Researcher: A leucine, second from the end of the chain, marks one edge of the site on this bacterial NUDIX hydrolase.

The target is: MLRIGETIRKDIKYLYRPGIYGLILVGKQILLTEQNGKEIQLPGGGIDKGEHYLRALIREVAEETGWKIKPERRVGFFHRYVYMPEYRKWAHKVSHIHFCRGIYPTSLPTEKGHNPILEIPERAAKLVESPGDKFFINQFFKLRSLL

The starting minibinder is: MKFKSIEELDEYYEKEWQKLMSMVDKLLKSGKYNSEEARELLKQVLKLFDEYAEQEEKLAEQQ

In silico complex, binder last:
């Protein structure tokens, strides 16, 4: 399990923030999202209170890429302990990684500034900004190589 | 309830995950591909992630 971000501070109360992100295969490529021409990442986001995590995943992928997906199974998780300037709060974010198959694009992304990207795993791992996303792309394909 | 905090949960599953990944590395180094041992190890890795998610959800519901 990978910890990303700042060192945990014992004197801080962290807001628990679960999230769900897709490791999405389209043929032999991975579906990613590029935000504002700057950050490339796995599609996904926070799970709203009372929202089933698969519903959150499907919603976020549609918003950020315009793709319809078939979720298959959970394949990892990692943690971030970060300050959220927009909320003026510290968060303990837990990012769950869920393997999916991409079906087809149904629309353009509806989330402003997002563009879908398709890349083979080796290049996708190099392009993503987050060490967590990079780690789980590599880790998942390492595990698959045993078969 | 097995865990009292997210920190306790995370520490337990970090240790268990490291054990499994050590075994994965051994299989890769020995070239044991597409074996019953490799398939069983993959099942254990995926089960660990499911168990973590279940325990995390239980702990979150009590807060």
């Amino acid at each position: 399990m990978l910890r990303i971000g700042e060192t945990i501070r014992k004197d801080i109360k962290y807001l628990y923030r679960p999230g769900i992100y897709g490791l999405i295969l389209v043929g032999k490529q991975i579906l990613l999202t590029e935000q504002n021409g700057k950050e490339i990442q796995l599609p996904g986001g926070g799970i709203d209170k009372g929202e089933h995590y698969l519903r959150a995943l499907i919603r976020e992928v549609a918003e950020e890429t315009g793709w319809k997906i078939k979720p298959e199974r959970r394949v990892g998780f990692f943690h971030r302990y970060v300050y959220m300037p927009e909320y003026r709060k510290w968060a303990h974010k837990v990012s769950h990684i869920h393997f999916c198959r991409g079906i087809y694009p149904t629309s353009l992304p509806t989330e402003k500034g997002h563009n879908p990207i398709l890349e083979i795993p080796e290049r996708a791992a190099k392009l993503v900004e987050s060490p967590g996303d990079k780690f789980f792309i590599n880790q998942f394909f390492k595990l698959r190589s045993l078969l | 309830m097995k865990f009292k905090s997210i920190e306790e949960l995370d520490e337990y599953y970090e240790k268990e995950w490291q054990k499994l990944m050590s075994m994965v590395d051994k299989l890769l180094k020995s070239g044991k591909y597409n074996s019953e041992e490799a398939r069983e190890l993959l099942k254990q890795v995926l089960k660990l992630f499911d168990e973590y998610a279940e325990q995390e959800e239980k702990l979150a519901e009590q807060q």

How do they meet?

Modeller: Two binder helices and their connecting loop cover the target's C-terminal helix, including that leucine, Leu146, and neighbouring strands. All structures and binding outcomes here are computed, not measured.

Researcher: Each variant puts binder swaps into the incumbent, the best design so far. What does L28Q do?

Modeller: It is expected to hurt. Binder Leu28, in the first helix, rests against target Lys142 and Leu146. The variant has no reliable pose, but glutamine probably covers those nonpolar surfaces poorly.

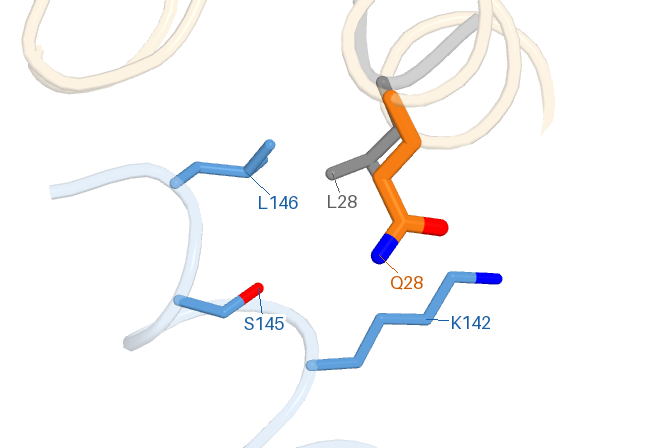
L28Q near target Lys142, Ser145 and Leu146, with the old side chain gray, the new orange and target residues blue. Only one of the repeated predictions is pictured each time, with dashes for its possible hydrogen bonds; a bond that most other predictions lack is treated as absent in the text.

Researcher: And V24M+A60L?

Modeller: Predicted affinity decreases. Binder Val24 nestles against target Leu143 and Leu146, while Ala60, in the second helix, has no steady partner. Methionine may crowd the leucines, though the pose is uncertain and neither swap is isolated.

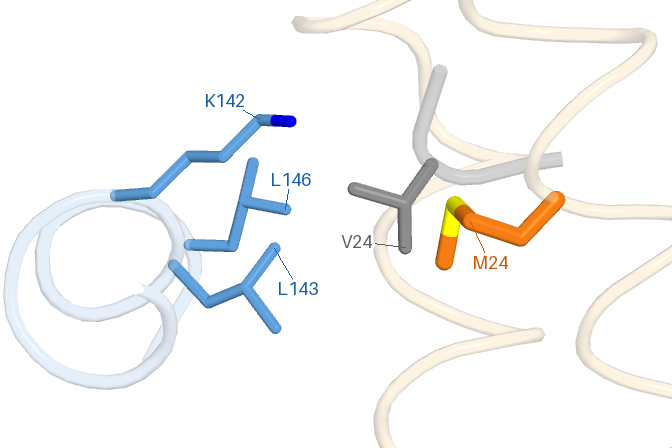
V24M beside target Lys142, Leu143 and Leu146.

Researcher: What about M21E+F49W?

Modeller: The pair is predicted to impair binding severely. Binder Met21 meets target Gln139 and Leu143, and Phe49 lies across strand residues Val75, Gly76 and Phe77. No clear placement emerges; burying a charge or adding bulk could be responsible.

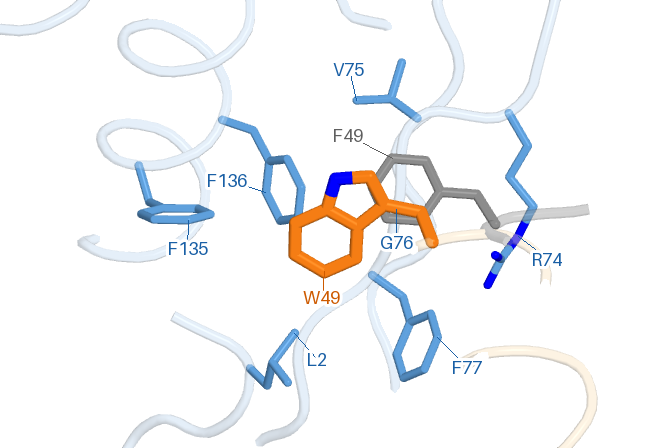
F49W near target Val75, Gly76, Phe77 and Phe136.

Researcher: How does L46Q+A53L fare?

Modeller: It is predicted to be harmful, leaving the docking unresolved. In the binder's second helix, Leu46 covers target Arg73 and Val75, and Ala53 adjoins Arg74. Lost hydrophobic cover or crowding might explain it.

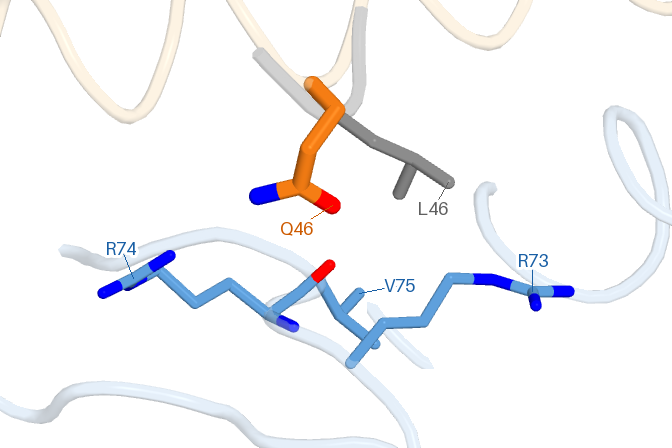
L46Q beside target Arg73, Arg74 and Val75.

Researcher: Y52Q+A53M?

Modeller: Predicted affinity decreases sharply. Binder Tyr52 leans on target Phe77, Val94 and His96. Glutamine lacks its broad ring, and methionine may overfill the space beside Arg74, but no dependable pose settles the matter.

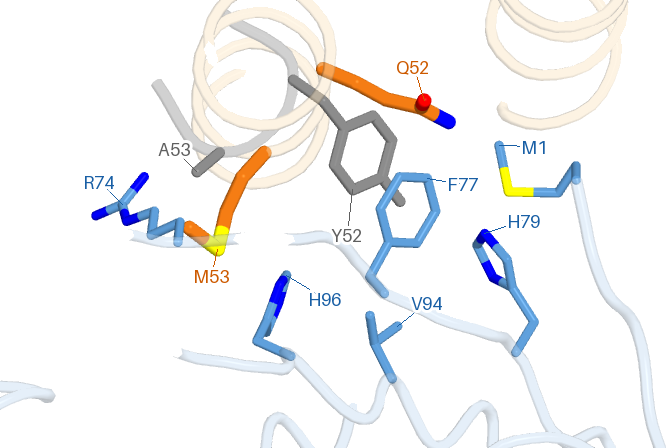
Y52Q+A53M near target Arg74, Phe77, Val94 and His96.

Researcher: What happens with E14V+W17N?

Modeller: This is expected to hurt. On the binder's first helix, Glu14 grazes target Met1 and Leu2, while Trp17 contacts Met1 and Phe135. The new arrangement is unclear, so neither swap can be blamed alone.

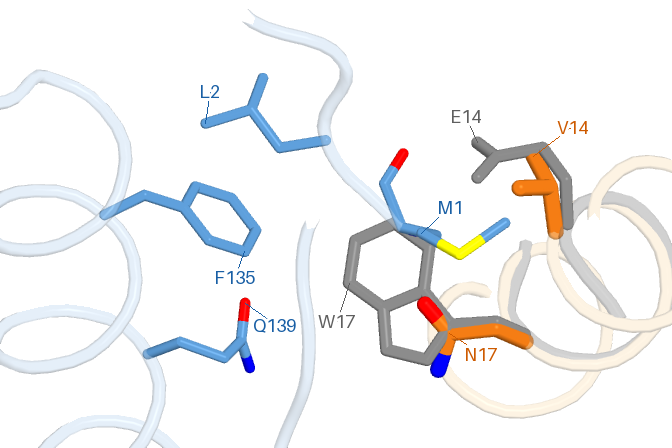
E14V+W17N, laid onto the incumbent's pose, near target Met1, Leu2, Phe135 and Gln139.

Researcher: And I6L+V45R?

Modeller: That variant is predicted to be very harmful and finds no convincing pose. Binder Ile6 sits against target Tyr16 and His92; Val45 just reaches Leu143. Arginine may bring too much length and charge near that leucine, though the reshaped position 6 could contribute.

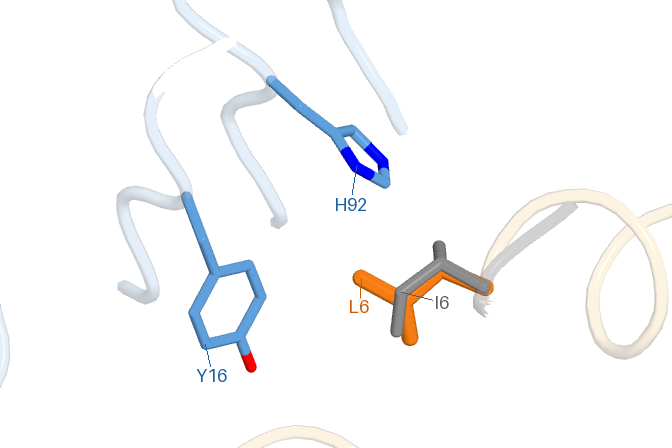
I6L beside target Tyr16 and His92.

Researcher: How about E14D+K32R?

Modeller: Predicted affinity decreases, and the placement becomes doubtful. Binder Glu14 only skims the target's N-terminus, as loop residue Lys32 does Leu146. Both swaps preserve charge, and these faint contacts don't explain the loss.

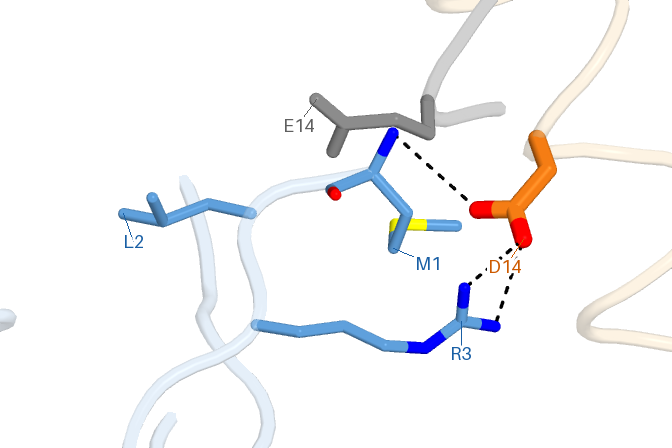
E14D near target Met1, Leu2 and Arg3.

Researcher: What does F49Q do?

Modeller: It is predicted to impair binding. Binder Phe49 shields the strand around target Gly76. The pose is unresolved, but a polar amide presumably suits that nonpolar surface poorly.

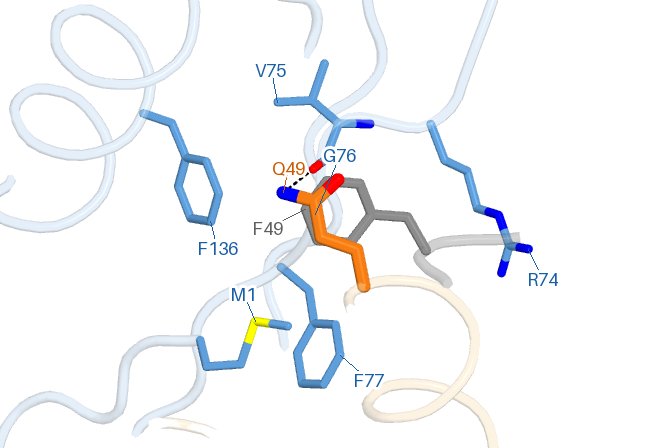
F49Q near target Val75, Gly76, Phe77 and Phe136.

Researcher: And V24W?

Modeller: It is expected to hurt badly, with no trustworthy docking. Binder Val24 fits between target Leu143 and Leu146. Together with the methionine variant, this suggests little room for larger side chains.

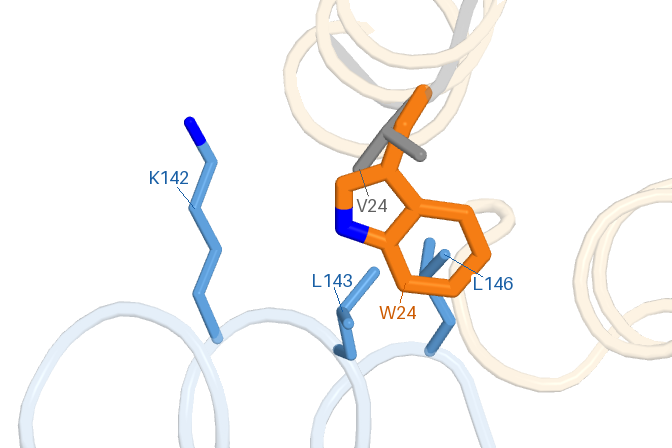
V24W, laid onto the incumbent's pose, beside target Lys142, Leu143 and Leu146.

Researcher: N34V?

Modeller: Predicted affinity decreases steeply. Binder Asn34 forms a backbone-to-backbone hydrogen bond with target Leu146. Valine keeps those atoms but may disfavor the loop shape that positions them; its own pose is uncertain.

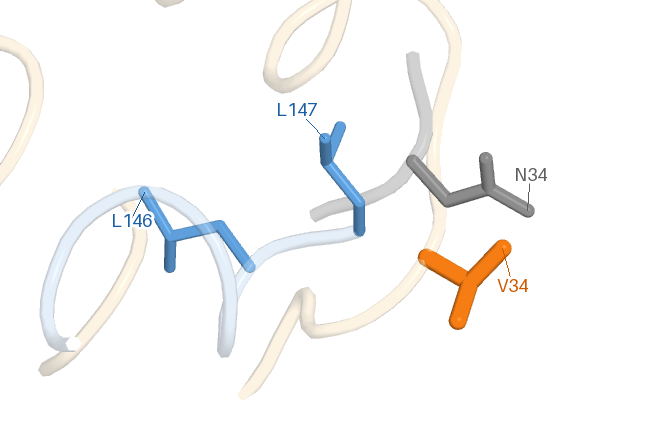
N34V near target Leu146 and Leu147.

Researcher: What comes of L27A?

Modeller: It is predicted to be strongly harmful and loses any clear placement. Binder Leu27 only brushes target Leu146, too little to explain this. Perhaps it also braces the binder's helices.

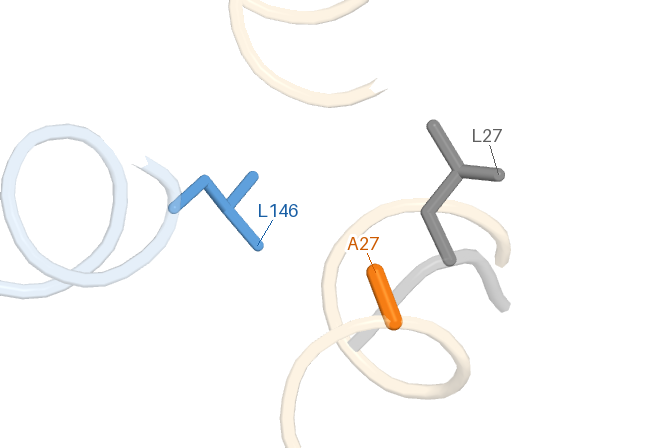
L27A beside target Leu146.

Researcher: How does E14P+N34K do?

Modeller: It is expected to hurt greatly, leaving no credible pose. Proline could disrupt the binder's first helix near target Met1 and Leu2. Lysine, like valine, might unsettle the loop's hydrogen bond to Leu146.

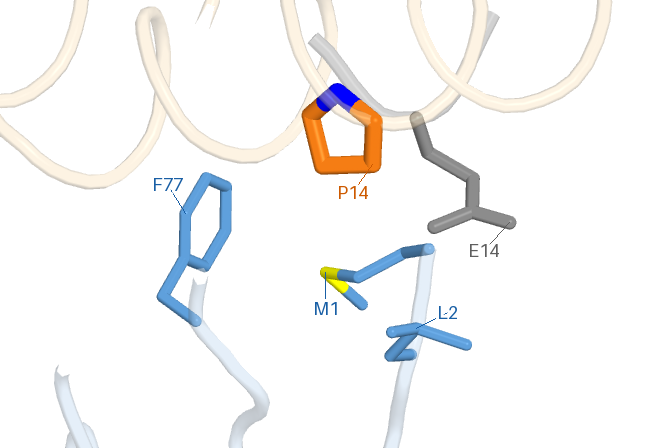
E14P near target Met1, Leu2 and Phe77.

Researcher: And I6V+L28A?

Modeller: Predicted affinity decreases. Both swaps trim binder side chains, Ile6 against target Tyr16 and His92, and Leu28 against Lys142 and Leu146. The docking is unsure, but reduced nonpolar cover at 28 would match the glutamine result.

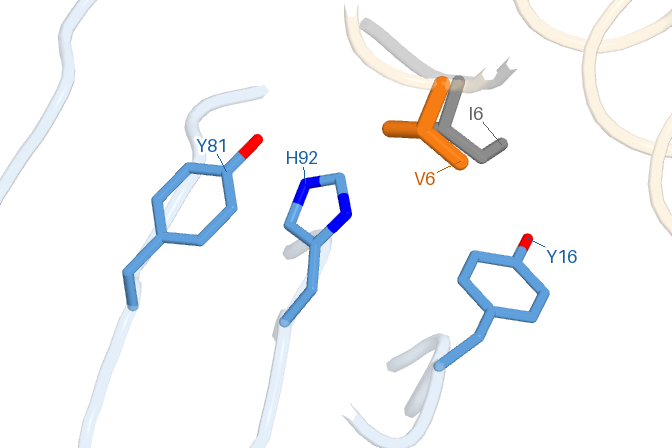
I6V, laid onto the incumbent's pose, near target Tyr16, Tyr81 and His92.

Researcher: What about Y33Q?

Modeller: It is predicted to be helpful and becomes the incumbent. Binder loop residue Tyr33 touched target Ser145 and Leu146; glutamine keeps only Leu146. Elsewhere, binder Ile6 trades target His92 for Ile8 and Tyr81, and Glu7 gains Ile8. Binder Asp10 loses its hydrogen bond to target Tyr81, and Met21 leaves Gln139. The smaller residue may let the binder settle differently, though the contacts give no clear cause.

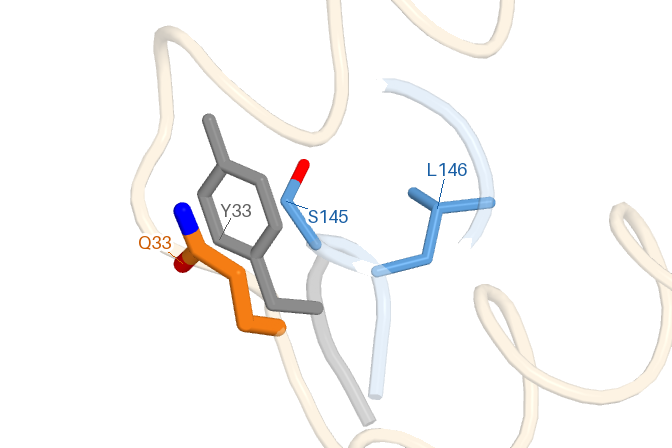
Y33Q beside target Ser145 and Leu146.

Researcher: And E7K+A38L?

Modeller: This pair is predicted to impair binding heavily. Binder Glu7 touches target Ile8, and Ala38, in the second helix, abuts Leu146. Charge reversal or crowding could matter, but the variant cannot be placed reliably.

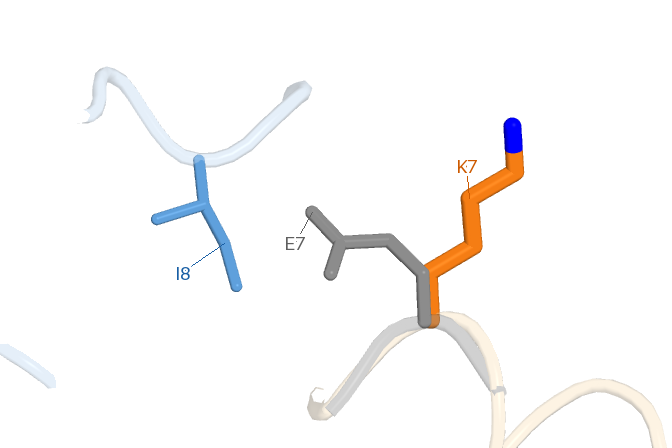
E7K, laid onto the incumbent's pose, beside target Ile8.

Researcher: What does F49I+E56L do?

Modeller: Predicted affinity increases greatly, making this the incumbent. In the incumbent it replaces, binder Phe49 contacts target Leu2, Val75, Gly76, Phe136 and Gln139; isoleucine concentrates on Arg74, Val75 and Gly76. Binder Leu56 gives up glutamate's hydrogen bond to target His92, keeps Phe77 and Val94, and adds His79. Compact hydrophobic side chains plausibly suit these strands, though the swaps share the credit.

Binder Asp50 also gains a salt bridge to target Arg74, and Glu57 gains hydrogen bonds to Tyr16 and His96. Binder Ile6 loses target Ile8 and Tyr81, and Asp10 loses its packing against Arg3.

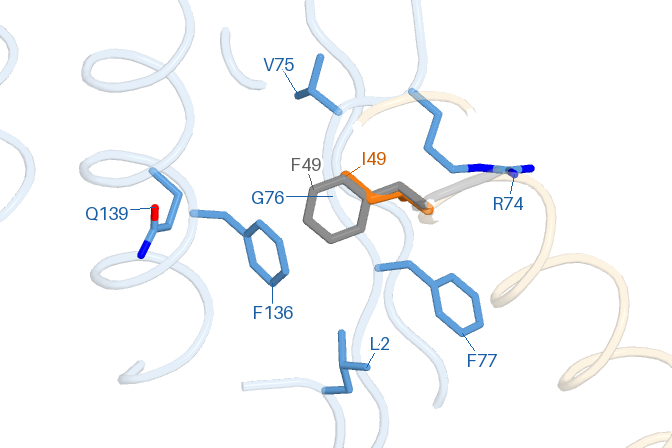
F49I near target Arg74, Val75, Gly76 and Phe136.

Researcher: And W17N+L42V?

Modeller: It is predicted to improve binding and takes over as incumbent. Binder Trp17 lay against target Phe135 and Gln139; asparagine instead hydrogen-bonds to Gln139. Binder Val42 retains leucine's contacts with target Leu143 and Leu147. Binder Asp10 gains a salt bridge to target Arg3, Met21 regains Gln139, and Arg39 reaches Leu147. W17N also appeared in a losing variant, so its value may depend on the accompanying swaps.

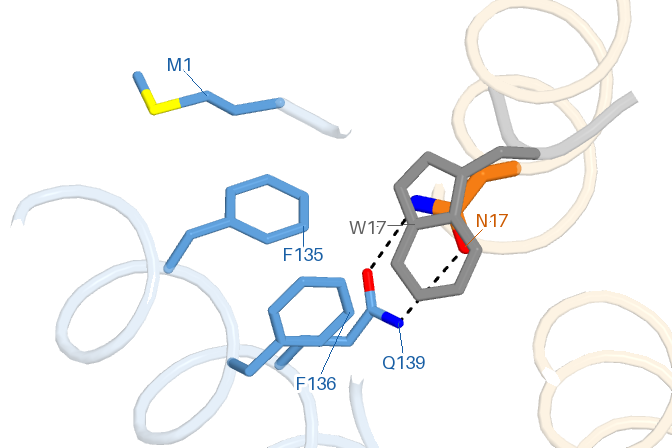
W17N near target Phe135 and Gln139.

Researcher: Which design is best overall?

Modeller: The one carrying W17N+Y33Q+L42V+F49I+E56L, with a confidently modelled interface and far better predicted binding than the start.

Its sequence is: MKFKSIEELDEYYEKENQKLMSMVDKLLKSGKQNSEEARELVKQVLKLIDEYAEQLEKLAEQQ

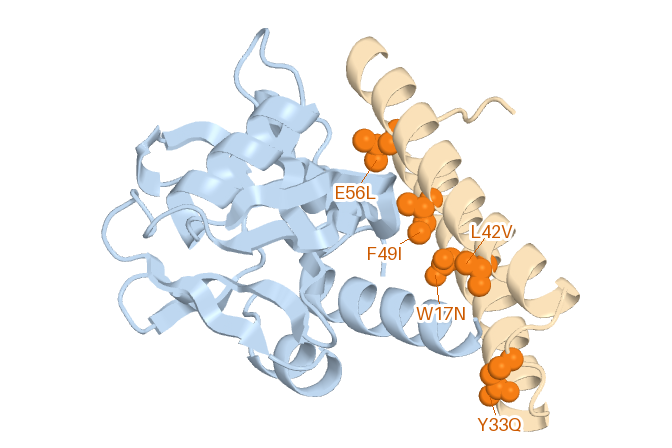
The final complex, target pale blue and binder pale orange, with side chains changed from the start as orange spheres.

Researcher: What does this target want from a binder?

Modeller: The predictions favor a close nonpolar fit around target Leu143, Leu146 and Leu147. Binder Met21, Val24, Leu27, Leu28, Ala38 and Val42 provide it, beside Gln33 and the backbone hydrogen bond from Asn34. Across the target strand from Arg73 to His79, they favor aliphatic side chains at binder positions 46, 49 and 56, with Tyr52's ring and a small Ala53.

Polar partners complete the modelled interface: binder Asp10 with target Arg3, Asn17 with Gln139, Asp25 with Lys142, and Asp50 with Arg73 and Arg74.

The single swaps argue against bulk at binder position 24, glutamine at 28 or 49, alanine at 27 and valine at 34. Paired swaps suggest, less firmly, avoiding new charges against the target's leucines and proline within the binder's first helix.